Reading a nanobody interface on an ATP synthase subunit

The starting design is a 122-residue nanobody that lies against the strands and a neighboring loop of the ATP synthase F1 delta/epsilon subunit N-terminal domain-containing protein from Saganbacteria. All structures and binding effects described here are model predictions, not experimental findings. Numbering runs sequentially along each chain rather than following an antibody scheme.

Target: MKAFDLEIIYPGKKAFSAKIVSLVAPALDGKLGILARHAPLLSLLRKGKLEAKQADGKEISFDLDSGLLRAENNRVQVFML

Starting nanobody: QVQLQESGGGSVQAGGSLKLSCAASGRTSDIENIGWFRQAPGQDREFVATINVNGIRAYADSVKGRFTISRDNAKNTGYLQMNSLKPEDTAVYYCAASREFNADGVEDIDYWGQGTQVTVSS

In silico complex, binder last:
Amino acid sequence: MKAFDLEIIYPGKKAFSAKIVSLVAPALDGKLGILARHAPLLSLLRKGKLEAKQADGKEISFDLDSGLLRAENNRVQVFML
Amino acid sequence: QVQLQESGGGSVQAGGSLKLSCAASGRTSDIENIGWFRQAPGQDREFVATINVNGIRAYADSVKGRFTISRDNAKNTGYLQMNSLKPEDTAVYYCAASREFNADGVEDIDYWGQGTQVTVSS
């Protein structure tokens, strides 16, 4: 499985960074799945759970009320609002 | 110096639930992650779960969906809710804390608790 970068960005705080192989995010009209080499994408996120999987099987998750997801250049950024 | 105190271990039957707590004291402003590792007899200490100050959680594949980690930053306390326990969950559970933002390996851990026994009988 090919890896890509995840960054979770908070106002005024150090970003969380991890290498992941898949991401599922709560977009406005349903769950949004992202894999490596994804097309460029910008999406608003609604209240829900963001989940990511790492190559060794570890699963990363967090809850959010709203956010903005930007995917490009084998990198996904989630801006916490 | 940070000190970690675990509580909540014990014995339950398979399918049961336990909630572990880990209270941190001392220079707790340096702690980015609170988490749990476990060690069964004859095995290496293995990652279970971690949560950072911003609520980002990571779980080992073997416990995802059954265990839930949380923390109370005001109390410097982490919690591990363990549901649907299986005999293979039997281990000594160690609270772990680190100053690193991403810390899910044994070598990344700065502080360890003394451990609490969890026993799940079939």
């Amino acid at each position: 499985m090919k890896a890509f970068d995840l960054e979770i960005i908070y106002p005024g705080k150090k970003a969380f960074s991890a290498k992941i192989v898949s991401l599922v995010a709560p977009a406005l009209d349903g769950k949004l799945g992202i894999l490596a080499r994804h097309a460029p994408l910008l999406s608003l996120l609604r209240k829900g759970k963001l989940e990511a999987k790492q190559a060794d099987g570890k699963e990363i998750s967090f809850d959010l009320d709203s956010g903005l997801l930007r995917a490009e250049n084998n990198r996904v950024q989630v801006f916490m609002l | 110096q940070v000190q970690l105190q675990e509580s909540g271990g014990g014995s339950v039957q398979a399918g049961g639930s336990l909630k572990l707590s880990c209270a941190a004291s001392g220079r707790t402003s340096d702690i980015e992650n609170i988490g749990w590792f476990r060690q069964a007899p004859g095995q290496d200490r293995e990652f279970v779960a971690t949560i950072n100050v911003n609520g980002i959680r990571a779980y080992a594949d073997s416990v995802k969906g059954r265990f839930t980690i949380s923390r109370d930053n005001a109390k410097n306390t982490g919690y591990l809710q363990m549901n649907s326990l299986k005999p293979e969950d039997t281990a000594v559970y160690y609270c772990a804390a680190s100053r690193e933002f991403n810390a899910d390996g044994v070598e990344d851990i700065d502080y360890w608790g003394q451990g609490t026994q969890v026993t799940v009988s079939s």

In CDR2, the backbones of R57 and Y59 hydrogen-bond to those of target S61 and E59. Binder I56 nestles against target I8, F16 and F62, while binder N54 meets target Y10 and K13. From CDR3, F101 and N102 lie against target F16, and framework residues F47, D61 and K64 sit along the target's G57 to E59 stretch. Each mutant is built from, and compared with, the best design so far, called the template.

What does F101L do in CDR3? The modelled interaction gets stronger, and this mutant becomes the template. The phenylalanine lay against target A15 and F16; leucine keeps F16 and trades A15 for K14. A smaller, more flexible side chain may be easier to accommodate here than a rigid ring.

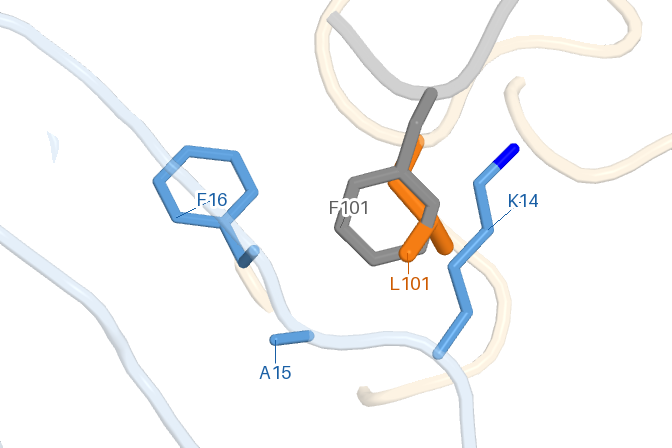
F101L beside target K14, A15 and F16, with the old side chain gray, the new one orange and target residues blue. Only one of the repeated predictions is pictured each time, with dashes for its possible hydrogen bonds; the text goes by what most predictions agree on, which may be fewer bonds.

How does I56Q fare in CDR2? It is computed to be highly unfavorable and is dropped. Isoleucine sat among target I8, F16 and F62, whereas with glutamine the nanobody cannot be placed reliably. A polar amide probably finds no hydrogen-bond partners among those hydrophobic side chains.

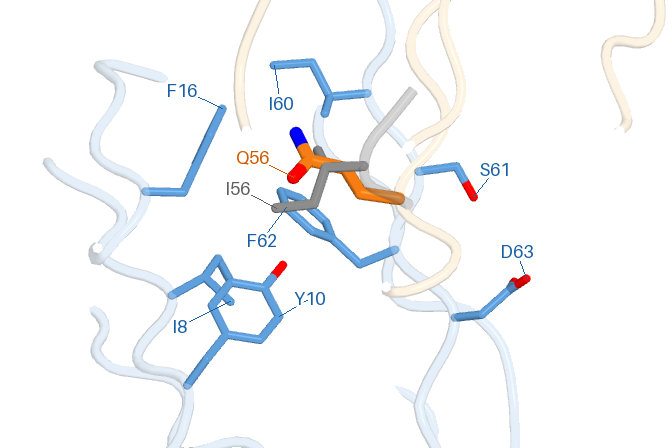
I56Q with target I8, F16, F62 and their neighbors.

What follows from N54S, also in CDR2? This replacement is predicted to be very harmful, so asparagine stays. It rested against target Y10, and the serine mutant has no trustworthy binding position. Serine may be too short to reach the tyrosine ring.

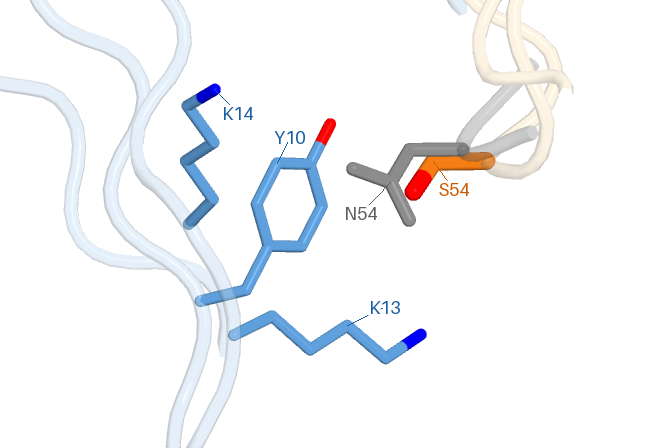
N54S, overlaid on the template's pose, near target Y10, K13 and K14.

What happens with I56V? The modelled interaction gets weaker, and the template is unchanged. Valine still touches target F16 and F62 but loses I8. Being one carbon shorter, it likely leaves the patch underfilled, and a new salt bridge from binder E100 to target K14 does not make up the difference.

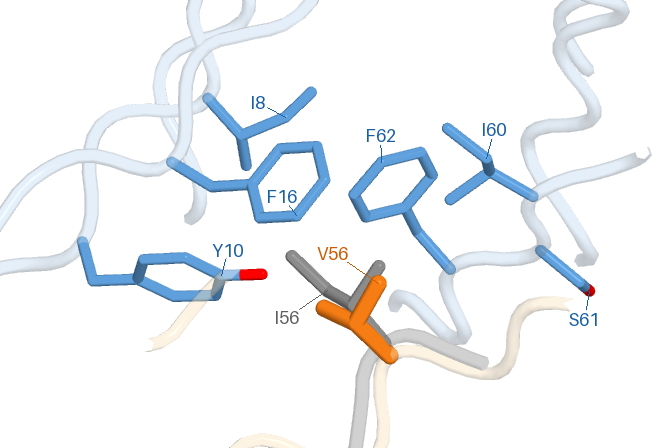
I56V beside target I8, F16 and F62.

How does the CDR3 loop respond to N102K? The replacement is expected to reduce affinity and is set aside. Asparagine lay against target F16 and hydrogen-bonded to the backbone of S17, while lysine only grazes both. Binder D104 also loses its salt bridge to target K58. The long, charged chain seems a poor fit beside the aromatic ring.

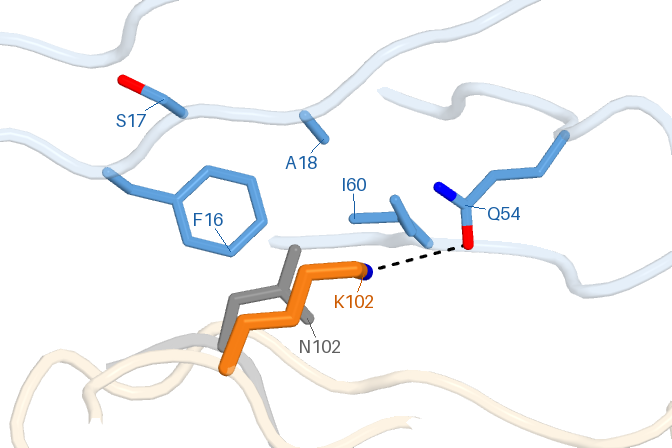
N102K near target F16, S17 and A18.

What is the effect of A58I in CDR2? The modelled interaction gets much stronger, making this the new template. Alanine hardly reached target E59 and I60, but isoleucine presses against target K58 and I60, probably filling space that a methyl group left empty. CDR3 adjusts too: binder A103 meets target F16 and forms a backbone hydrogen bond with S17, while binder N102 shifts from F16 to S17 and D104 leaves target K58.

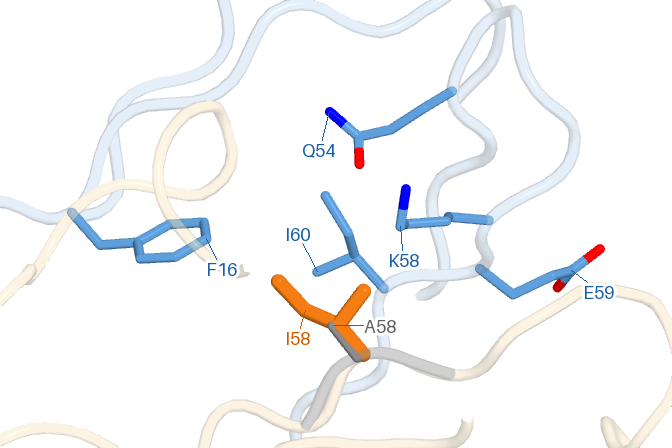
A58I among target F16, K58, E59 and I60.

What about Y59R, one position along? It is computed to be favorable and joins F101L and A58I in the template. Arginine preserves the backbone hydrogen bond to target E59 and adds a salt bridge to its carboxylate. Charge pairing is a tempting explanation, though one comparison cannot separate it from the effect of removing tyrosine.

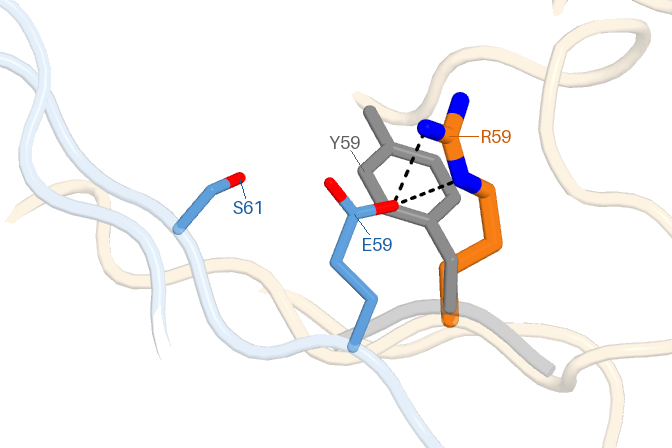
Y59R beside target E59 and S61.

Where does I56L lead? It is predicted to be harmful, and isoleucine is retained. Leucine keeps target F16 and F62 and picks up I60, but loses I8, as valine did. Some CDR3 contacts also disappear, including the backbone bond from binder A103 to target S17. Since leucine and isoleucine are isomers, shape appears to matter here as well as hydrophobicity.

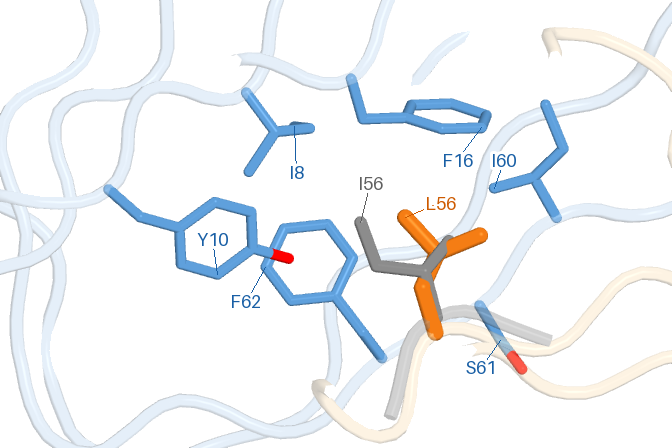
I56L with target I8, F16, I60 and F62.

What does R57K change in CDR2? The modelled interaction stays about the same, and the template keeps arginine. Both residues hydrogen-bond to target S61 through the backbone, which this exchange of basic side chains leaves intact.

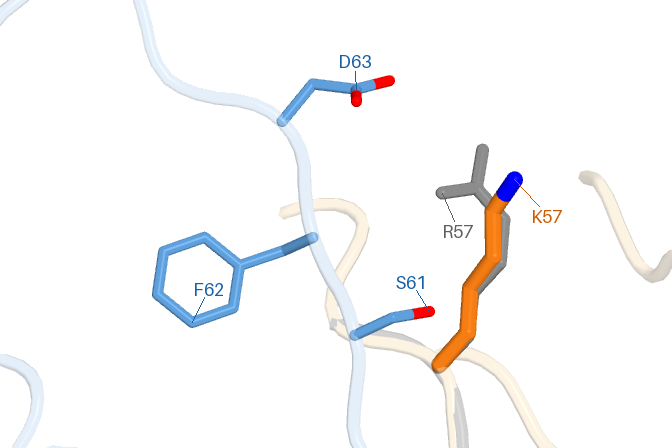
R57K near target S61, F62 and D63.

How does N102Y compare with the template? It is computed to be roughly neutral and is not adopted. Asparagine touched target S17; tyrosine instead lies against F16 and A18 and hydrogen-bonds to Q54. Meanwhile binder I58 loses target F16 and I60, and binder A103 loses F16, so gains and losses may cancel.

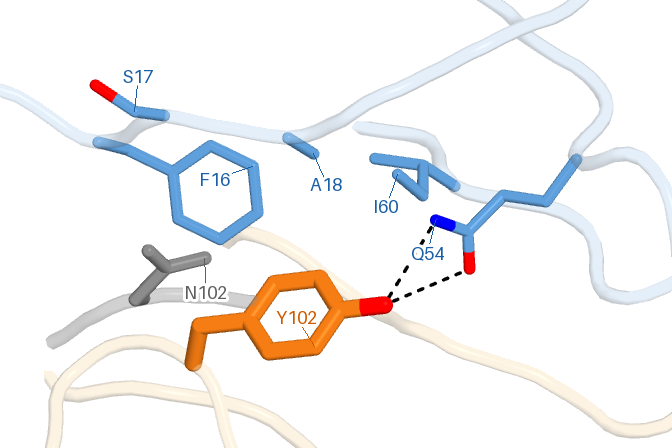
N102Y near target F16, A18 and Q54, with the template overlaid on the new pose.

What comes of I58L? This replacement is predicted to be harmless, with no gain that would earn it a place. Leucine retains isoleucine's contacts with target F16 and I60, though not K58. Binder A103 leaves the target as N102 regains F16 and D104 regains target K58. Unlike position 56, this site seems content with either isomer.

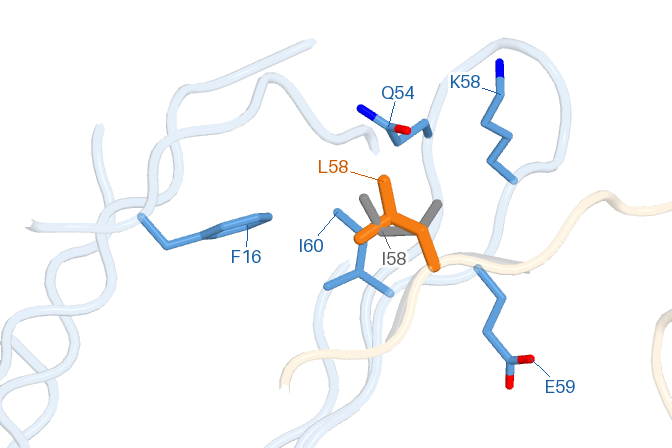
I58L among target F16, K58 and I60.

What happens when R59E reverses a charge? Expected affinity barely changes, and arginine stays. The backbone bond to target E59 survives, but the salt bridge gives way to two acids close together. Binder K64 now pairs with that target glutamate, perhaps offsetting the repulsion. The arginine salt bridge therefore looks dispensable.

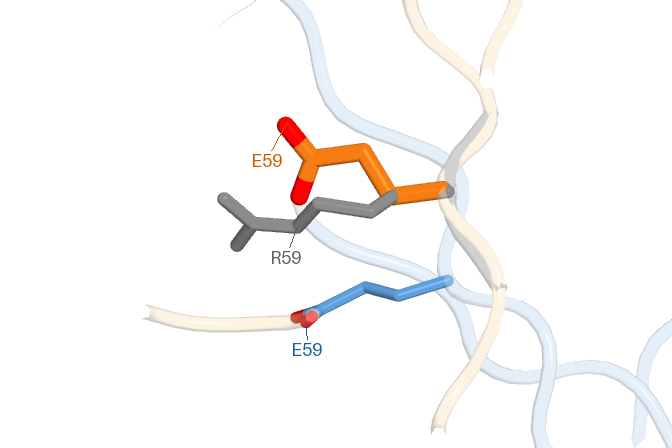
Binder R59E opposite target E59.

How does N54L fare? The modelled interaction is about as strong as before, so the template stands. In this template asparagine touches target Y10 and hydrogen-bonds to K13; leucine keeps Y10, gives up the hydrogen bond and meets K14. Taken with the serine mutant, this suggests that enough bulk to reach Y10 matters more than polarity.

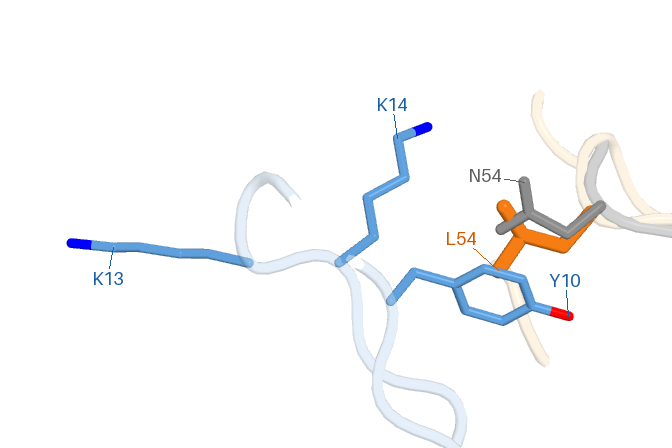
N54L beside target Y10, K13 and K14.

What is the result of N102L? It is computed to be unfavorable and is discarded. Leucine lies against target F16 where asparagine touched S17. Binder I58 and A103 both lose F16, and A103 loses its backbone bond to S17. Leucine may displace its neighbors without tyrosine's compensating hydrogen bond, but similar shifts occur in neutral mutants, so the contacts do not fully explain this.

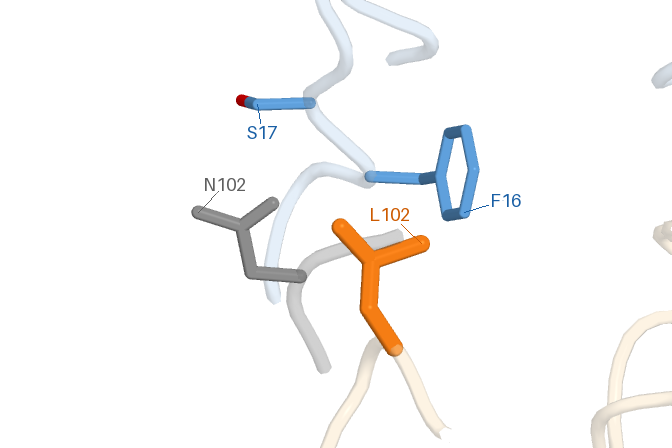
N102L beside target F16 and S17, with the template overlaid on the new pose.

What does V106F do further along CDR3? It is predicted to be harmless but no improvement, and valine remains. Valine touched target K58, whereas phenylalanine makes no consistent contact with the target. Binder A103 comes away while E100, N102 and D104 gain contacts, suggesting a loop with more than one workable arrangement.

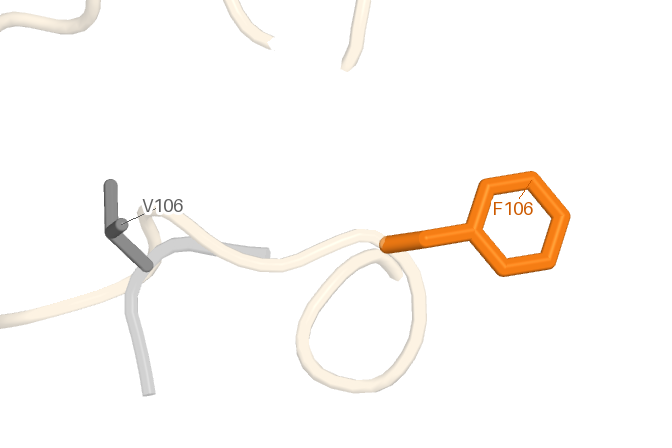
V106F, with the template overlaid on the new pose and no target residue close enough to be drawn.

How does L101G turn out? Little change in affinity is expected, and leucine is kept. Leucine touched target K14 and made a backbone hydrogen bond with S17; glycine holds no lasting contact, while binder N102 and D104 engage target F16 and K58. The earlier gain from F101L may thus owe more to losing the ring than to adding leucine.

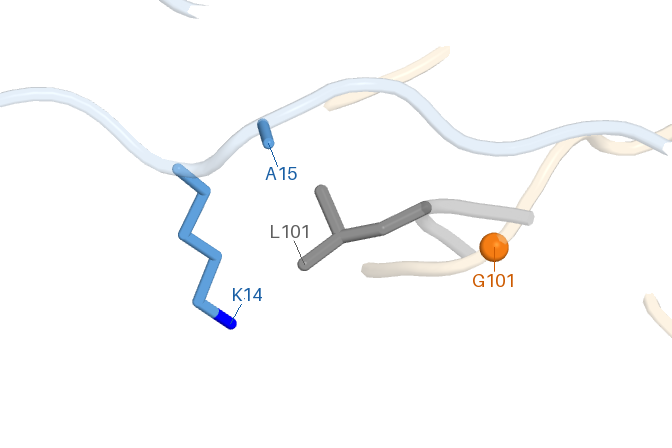
L101G near target K14 and A15.

What is the effect of R59H? The modelled interaction holds roughly steady, leaving the template as it is. Histidine keeps the backbone bond to target E59 without the salt bridge. Arginine, glutamate and histidine all perform similarly, so charge does not account for the advantage over tyrosine, which the contacts leave unexplained.

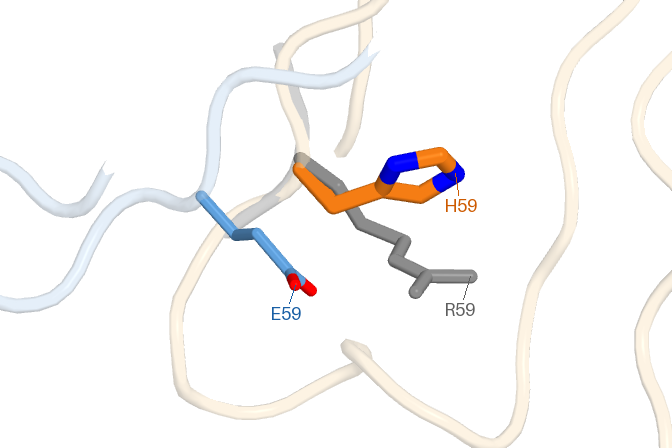
R59H opposite target E59.

What about R59P? It is expected to reduce affinity sharply and is rejected. Arginine bonded to target E59 through both backbone and side chain, but the proline mutant yields no dependable placement. Proline lacks the amide hydrogen and restricts the backbone, so it probably breaks the strand pairing that every other residue tried here preserves.

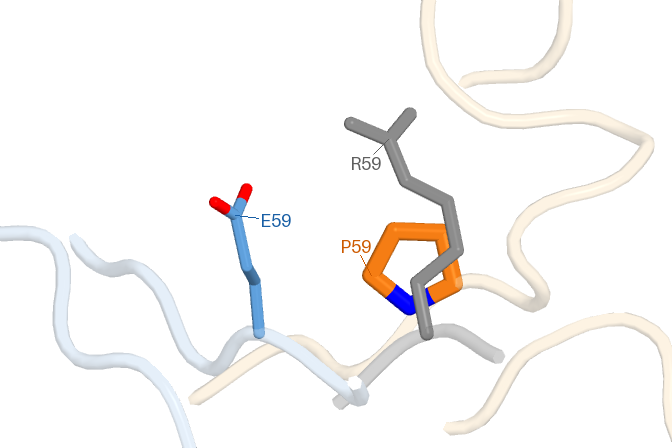
R59P opposite target E59.

The best design overall carries A58I/Y59R/F101L. Its modelled interaction is much stronger than that of the starting design, and its interface is predicted with confidence.

Final nanobody: QVQLQESGGGSVQAGGSLKLSCAASGRTSDIENIGWFRQAPGQDREFVATINVNGIRIRADSVKGRFTISRDNAKNTGYLQMNSLKPEDTAVYYCAASRELNADGVEDIDYWGQGTQVTVSS

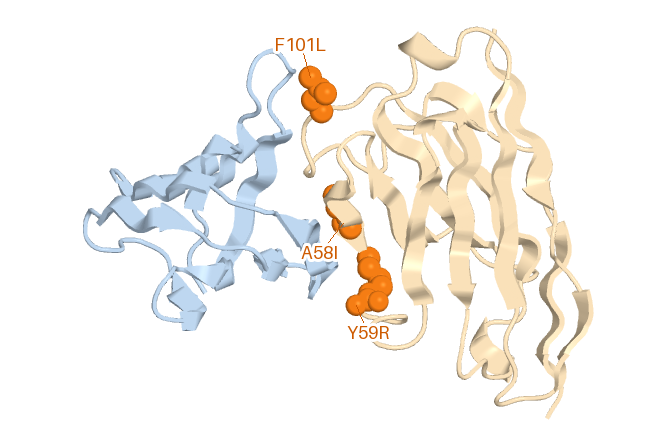
The whole final complex, with the target pale blue, the binder pale orange and the side chains that differ from the start as orange spheres.

For this target, the predictions favor a CDR2 that pairs its backbone with a target strand and covers the hydrophobic surface beside it. Binder positions 57 and 59 supply the backbone bonds to target S61 and E59. Lysine serves as well as arginine at 57, and arginine, histidine or glutamate all suit 59 better than tyrosine appears to. Position 56 does best with isoleucine against target I8, F16 and F62. Position 58, the source of the largest predicted gain, wants isoleucine or leucine against target F16 and I60, and position 54 needs enough bulk, such as asparagine or leucine, to meet target Y10.

CDR3 is more forgiving in the models, with leucine or glycine at 101, asparagine or tyrosine at 102, and valine or phenylalanine at 106. The predictions argue most strongly against serine at 54, glutamine at 56, alanine at 58 and proline at 59. They also disfavor valine or leucine at 56, phenylalanine at 101, and lysine or leucine at 102.